User: The target is a DUF5104 domain-containing protein from Peribacillus.

Target sequence: MKRQACTVMIFTIALLAGCREETDHIPEVAGTTTSQTDITKRLEQQVESLIEQRDQSILVQEAFAETSSLSFDFMTALKTADVSLLKSVISSEFEYKITDDQWLYKLSEEIDGKSHITIYDKKKEIDSWHITYYGAQDDIIGNSIRVFIQGNDESGPPAMINLNFKQFDGQWKIIGLNTDV

Starting minibinder: GIKEIIRSIIELIKKSLPKVTDPEERPKLRFYLDKFEWMLKRVDDGDSDEKVERAIRRFKRFYNKFVKPNQ

The predicted pose of the binder on its target:
């Protein structure tokens, strides 16, 4: 279970307090190196594990904070038709085209005969977007996160956009998306 | 008619939602619920609506791939 690092910290402190398994069994000369080395190794391994769990917890928190902020910026860009804001959150891998009325995302592979999908349409007034899923995967701490957003407007059917994030030199960017179309 | 198909899909989704444990698939299933509920309000049984038929086709593909195997 890869996400339990934050949850385990409280129990790990209790485990440290429980390190009363001791070395009082044998004369100190005969067992000094072996017995003290075994205890020291367990403590070193425990410290390493705790540091690793803390480091992973920090990375997860930073990833959630950054990709949440980028997701809200993307939703704001759609709501306000702000191309400059869109450009600030996407990577160079995010290929798109802007026409008079539409933003078209270029699919990496054709889906149902389409090479592009509409992600913004001036003629459709989707005034609200919200996150419906915010996910981290086992390999995401270092590389990728998916965030699903849904746009609603009573004048048309809801729209779904699934954002794909990747980290480049410590910065998250949107590299692409999927929809149900 | 087409309305009856949409109503059946809505009922199927409502019965399936509590059983879907994958946190990634549940929001997608809820999205389809919202979409078909919107469509039900606007669809006439006598009309062939390509948007509605495409939505049904895509839902069947999604359901058969991600929901049905977990039933």
């Amino acid at each position: 279970m890869k996400r339990q690092a934050c949850t385990v910290m409280i129990f790990t402190i209790a485990l440290l307090a429980g390190c009363r398994e001791e070395t009082d069994h044998i004369p100190e000369v005969a067992g000094t190196t072996t017995s003290q080395t075994d205890i020291t190794k367990r403590l070193e391994q425990q410290v390493e594990s705790l540091i690793e769990q803390r480091d992973q917890s920090i990375l997860v928190q930073e990833a959630f904070a950054e990709t949440s902020s980028l997701s809200f910026d993307f939703m704001t860009a759609l709501k306000t038709a702000d191309v400059s804001l869109l450009k600030s959150v996407i990577s160079s891998e995010f290929e798109y085209k802007i026409t008079d009325d539409q933003w078209l995302y270029k699919l990496s592979e054709e889906i149902d005969g389409k090479s592009h999908i509409t992600i913004y349409d001036k003629k459709k007034e989707i005034d609200s977007w919200h996150i419906t899923y915010y996910g981290a995967q086992d390999d995401i701490i270092g590389n990728s996160i998916r965030v699903f957003i849904q746009g609603n407007d009573e004048s048309g059917p809801p729209a779904m956009i699934n954002l794909n994030f990747k980290q480049f030199d410590g910065q998250w960017k949107i590299i692409g998306l999927n929809t149900d179309v | 008619g087409i309305k009856e198909i949409i109503r059946s899909i809505i009922e199927l989704i409502k019965k399936s939602l509590p059983k879907v444990t994958d946190p990634e698939e549940r929001p997608k299933l809820r999205f389809y619920l919202d979409k078909f509920e919107w469509m039900l309000k606007r669809v006439d049984d006598g009309d062939s609506d390509e948007k509605v038929e495409r939505a049904i086709r895509r839902f069947k593909r999604f359901y058969n791939k991600f929901v049905k195997p977990n039933q």

All structures and binding effects discussed here are computed, not measured.

Is the binder predicted to bind worse after K28→V and D34→T than the starting design, our first baseline?

Expert: Yes, far worse. In the baseline, binder K28 on helix 2 rests against target F148, close to the like charge of target R146, while binder D34 hydrogen-bonds to target Q150. The variant has no reliable placement on the target. Losing these contacts may be why, but neither swap can be singled out. Both are dropped.

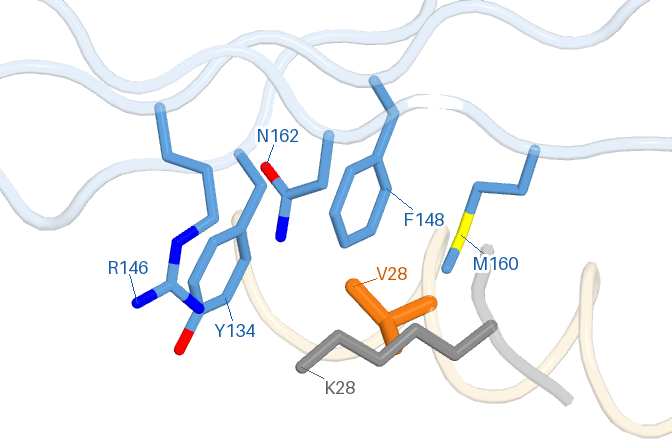
K28→V is shown with the old side chain gray, the new one orange, and target residues including R146, F148 and M160 blue. These views use one predicted model apiece and draw its polar contacts as dashes; only those that persist from model to model count as bonds in the text.

User: Is the variant with R54→K, R58→K and F62→W a stronger or weaker binder than the baseline?

Expert: Stronger, by prediction, and it becomes the baseline. All three swaps sit on helix 3. Position 58 trades a salt bridge with target D112 and its contacts with target V181 for a salt bridge with target D180. The larger ring of W62 reaches V181, whereas F62 has no lasting contact. Position 54 stays near the like charge of target K114. The gain belongs to the set.

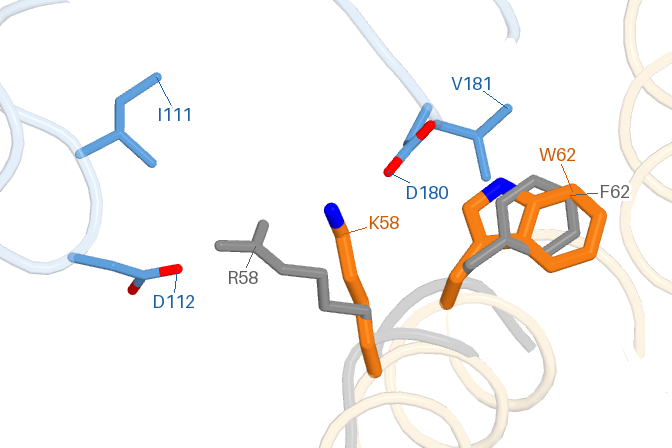
R58→K and F62→W appear with target I111, D112, D180 and V181.

User: Imagine the baseline with only Y32→F. How would its affinity compare?

Expert: Predicted affinity is far lower, so Y32 stays. This helix 2 tyrosine leans on target V181, and with phenylalanine no dependable binding arrangement emerges. The swap removes only a hydroxyl, which has no evident hydrogen bond to the target, so the contacts don't explain such a large loss.

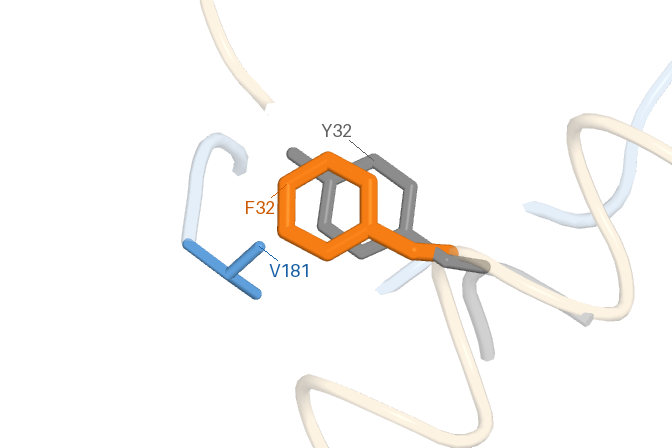
Y32→F appears beside target V181.

User: Tell me whether K58→I leaves binding better or worse than the baseline.

Expert: Far worse, as modelled. Binder K58 pairs with the negative charge of target D180, which a short, branched hydrocarbon cannot do. That may be why this variant's position on the target is uncertain. K58 stays.

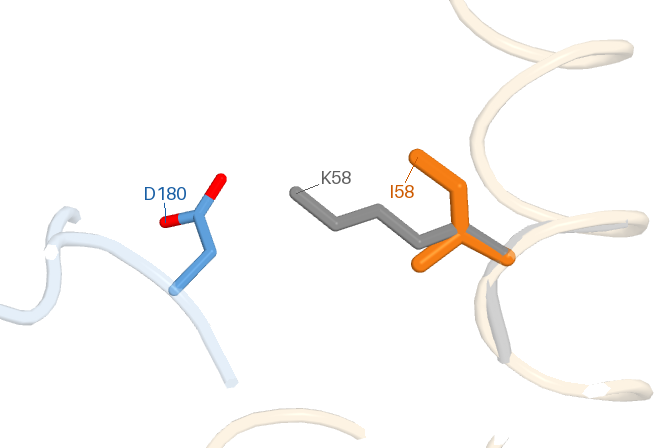
K58→I is shown near target D180, with the variant laid onto the earlier design's pose.

User: Is the binder worse than the baseline after Y32→G, W38→A and K58→R?

Expert: Yes, it is predicted to bind far worse, and the baseline stands. The swaps remove the ring touching target V181 and the helix 2 tryptophan that lies against target G156 and P157 and hydrogen-bonds to the G156 backbone. They also alter the partner of target D180. No trustworthy pose results. Lost aromatic surface and glycine's tendency to loosen helices are plausible causes, though inseparable here.

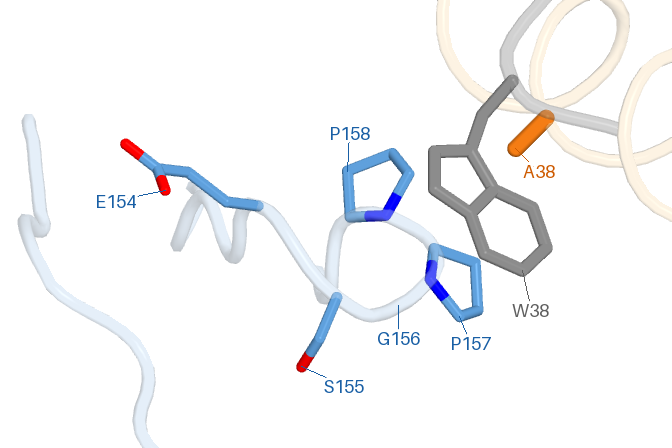
W38→A is shown by target E154 through P158, with the variant laid onto the earlier design's pose.

User: Is the I5→R, R7→E variant stronger or weaker than the baseline?

Expert: Stronger in the prediction, so both swaps carry forward. Neither helix 1 position keeps contact with the target before or after, so contacts don't explain the gain. An effect on the binder's own fold or surface charge is possible.

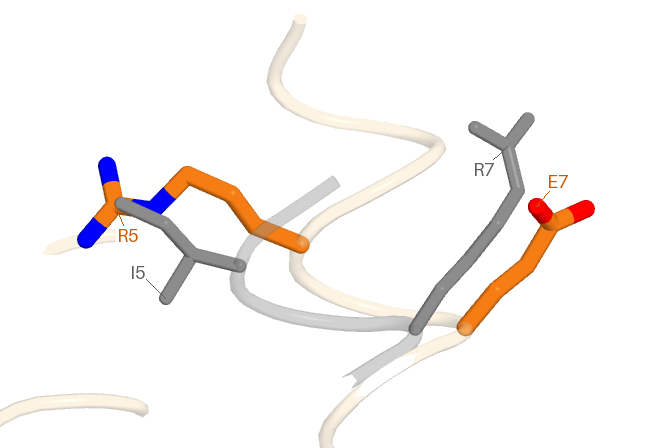
I5→R and R7→E are shown with no target residue near enough to draw.

User: Suppose only F31→M differs from the baseline. How does affinity compare?

Expert: Computed affinity is far lower. Binder F31, in the middle of helix 2, nestles against target Q150, P158, A159 and M160. With methionine, the binder cannot be placed convincingly. This patch seems to suit a broad, rigid ring better than a flexible hydrophobic chain. The swap is discarded.

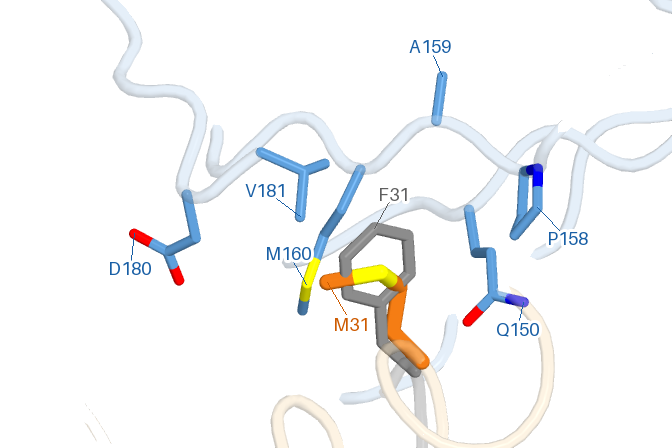
F31→M appears among target Q150, P158, A159, M160, D180 and V181.

User: Does K58→E leave binding better or worse than the baseline?

Expert: Worse, by prediction. Binder K58 lies against target D180 and forms a salt bridge with it, while E58 holds no consistent contact. Reversing the charge probably turns attraction into repulsion. Together with the isoleucine result, this argues for a positive side chain, and K58 remains.

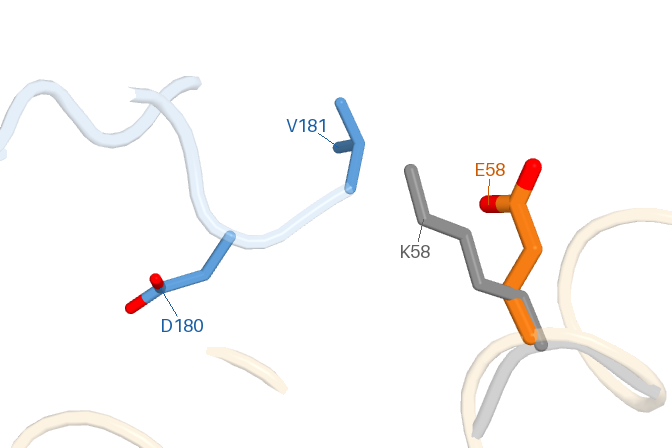
K58→E appears near target D180 and V181.

User: Is the binder worse than the baseline after M39→Y?

Expert: No, it is predicted to bind better. M39 on helix 2 makes no sustained contact, but Y39 reaches target P157, and binder K35 also gains contact with that proline. Aromatic faces stack well on proline rings, which likely helps here. Y39 joins the baseline.

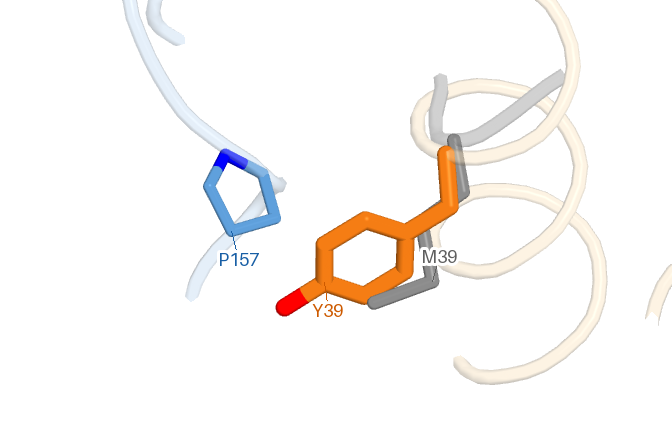
M39→Y appears beside target P157.

User: Is the P27→H variant stronger or weaker than the baseline?

Expert: Weaker, as computed. Like binder P27 on helix 2, histidine touches target T132, Y133 and F148, and it adds a hydrogen bond to T132. However, binder D34 loses its hydrogen bond to target Q150, and binder W38 loses one to the backbone of target E154. The bulkier residue may shift the helix, making a local gain costly elsewhere. P27 stays.

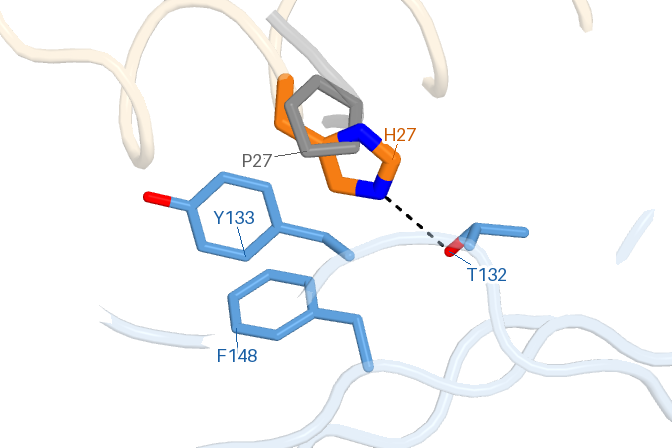
P27→H appears with target T132, Y133 and F148.

User: Picture the baseline with E24→Q, F31→S and Y32→F. How would its affinity compare?

Expert: It is expected to be far lower, and none of these helix 2 swaps is kept. Position 24 trades its salt bridge with target R146 for a hydrogen bond and loses target F148. The small S31 retains only target M160 from the ring's broad patch. Position 32 loses a faint contact with target D180. The shrunken interface fits the result without showing which swap matters most.

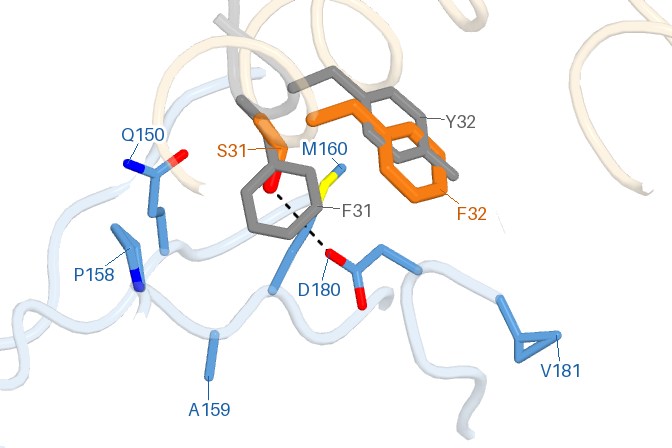
F31→S and Y32→F appear with target residues including Q150, P158, M160 and D180.

User: Tell me whether P27→H with Y32→F binds better or worse than the baseline.

Expert: Worse, in the prediction, so the baseline holds. H27 again adds a hydrogen bond to target T132, F32 meets target V181 where Y32 only grazes target D180, and binder E24 gains a backbone hydrogen bond with target Y133. Yet the same D34 and W38 bonds disappear, and binder K35 loses target P158. The outcome resembles P27→H alone, suggesting that the cost of Y32→F depends on the surrounding design.

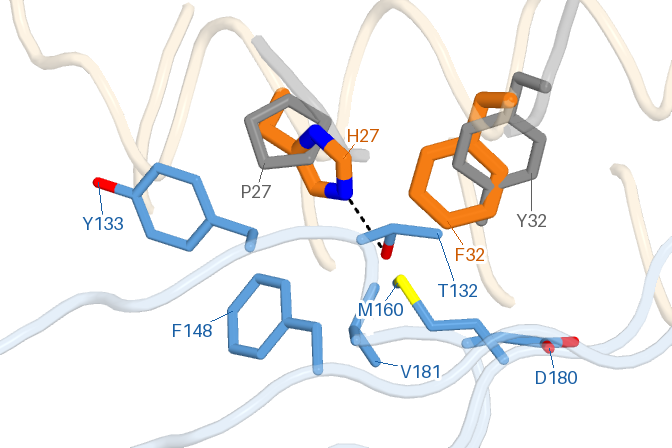
P27→H and Y32→F appear with target residues including T132, Y133, F148 and V181.

User: Is the binder worse than the baseline after K28→I and F31→Y?

Expert: No, modelled binding is better, and both swaps are kept. I28 preserves contact with target F148 and adds target M160, hydrophobic partners that suit isoleucine. Y31 keeps a ring against target Q150, P158, A159 and M160, leaves target V181, and hydrogen-bonds to target D180. Binder W38 loses its bond to target E154, so that bond appears dispensable. Either swap, or both, could supply the gain.

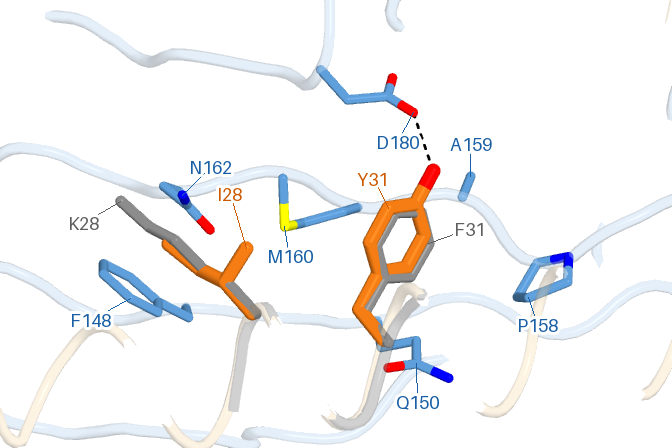
F31→Y and K28→I appear with target residues including F148, Q150, M160 and D180.

User: Is the E24→D, Y31→R variant stronger or weaker than the baseline?

Expert: Far weaker, by prediction, so it is set aside. Binder E24 rests on target Y133 and F148, hydrogen-bonds to target Q137 and forms a salt bridge with target R146. Aspartate may be too short for that network, and arginine lacks the ring that Y31 lays on the patch around target M160. With no credible pose for the variant, both explanations are tentative.

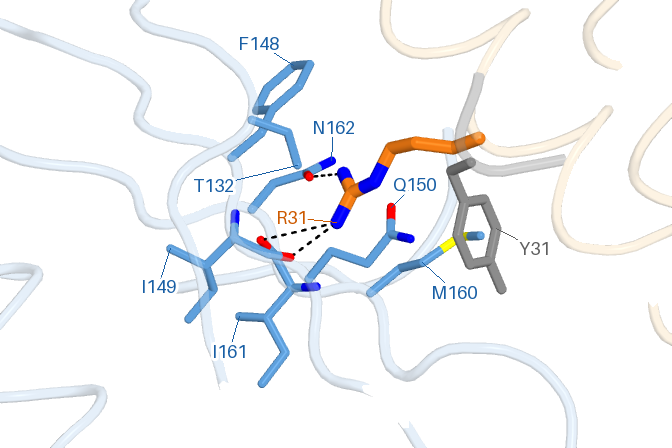
Y31→R appears with target residues including T132, F148, Q150 and M160.

User: Imagine only Y39→Q separates a variant from the baseline. How would affinity compare?

Expert: Predicted affinity is lower. Binder Y39 sits against target P157, whereas Q39 finds no stable partner and the binder adopts a different pose. As with methionine, this suggests that the ring is useful here. Y39 stays.

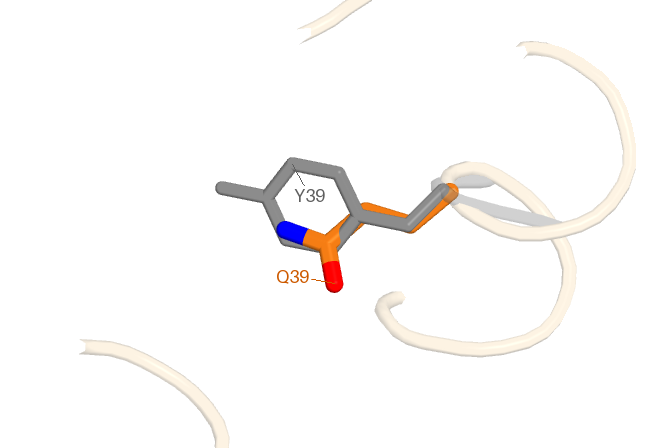
Y39→Q is shown with the old binder laid onto the new pose and no target residue near enough to draw.

User: Which design is best overall?

Expert: The one carrying I5→R, R7→E, K28→I, F31→Y, M39→Y, R54→K, R58→K and F62→W. It is predicted to bind far better than the start, with a confidently modelled interface.

Final sequence: GIKERIESIIELIKKSLPKVTDPEERPILRYYLDKFEWYLKRVDDGDSDEKVEKAIRKFKRWYNKFVKPNQ

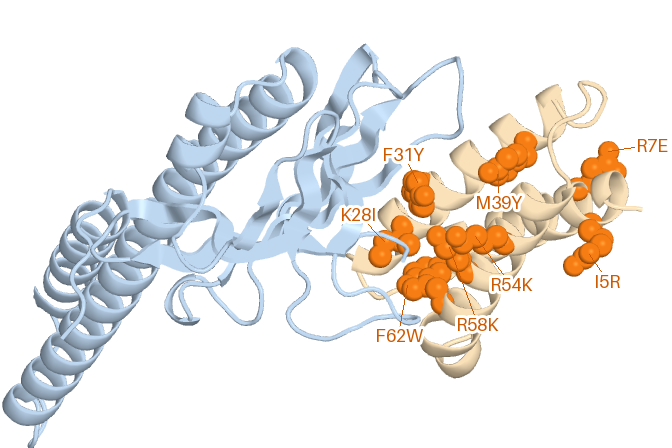
The whole final complex shows the target in pale blue, the binder in pale orange, and side chains that differ from the start as orange spheres.

User: What does this target want from a binder?

Expert: The predictions favor an interface carried mainly by helix 2. At one end, they favor glutamate at 24 for target R146, compact proline at 27 against target T132 and Y133, and isoleucine at 28 against target F148 and M160, though I28 is assessed only alongside Y31. Further along, they favor aromatic rings at 31, 38 and 39 across target G156 through M160, with binder D34 hydrogen-bonding to target Q150.

Target D180 draws polar partners: a hydrogen bond from binder Y31, a salt bridge from binder K35, and a hydrogen bond to its backbone from binder K58 on helix 3. Binder R61 pairs with target D112.

The predictions disfavor nonaromatic replacements at 31 or 39, a hydrophobic or acidic residue at 58, and histidine at 27 despite its extra hydrogen bond. They also favor leaving tyrosine at 32, although its contacts don't reveal why.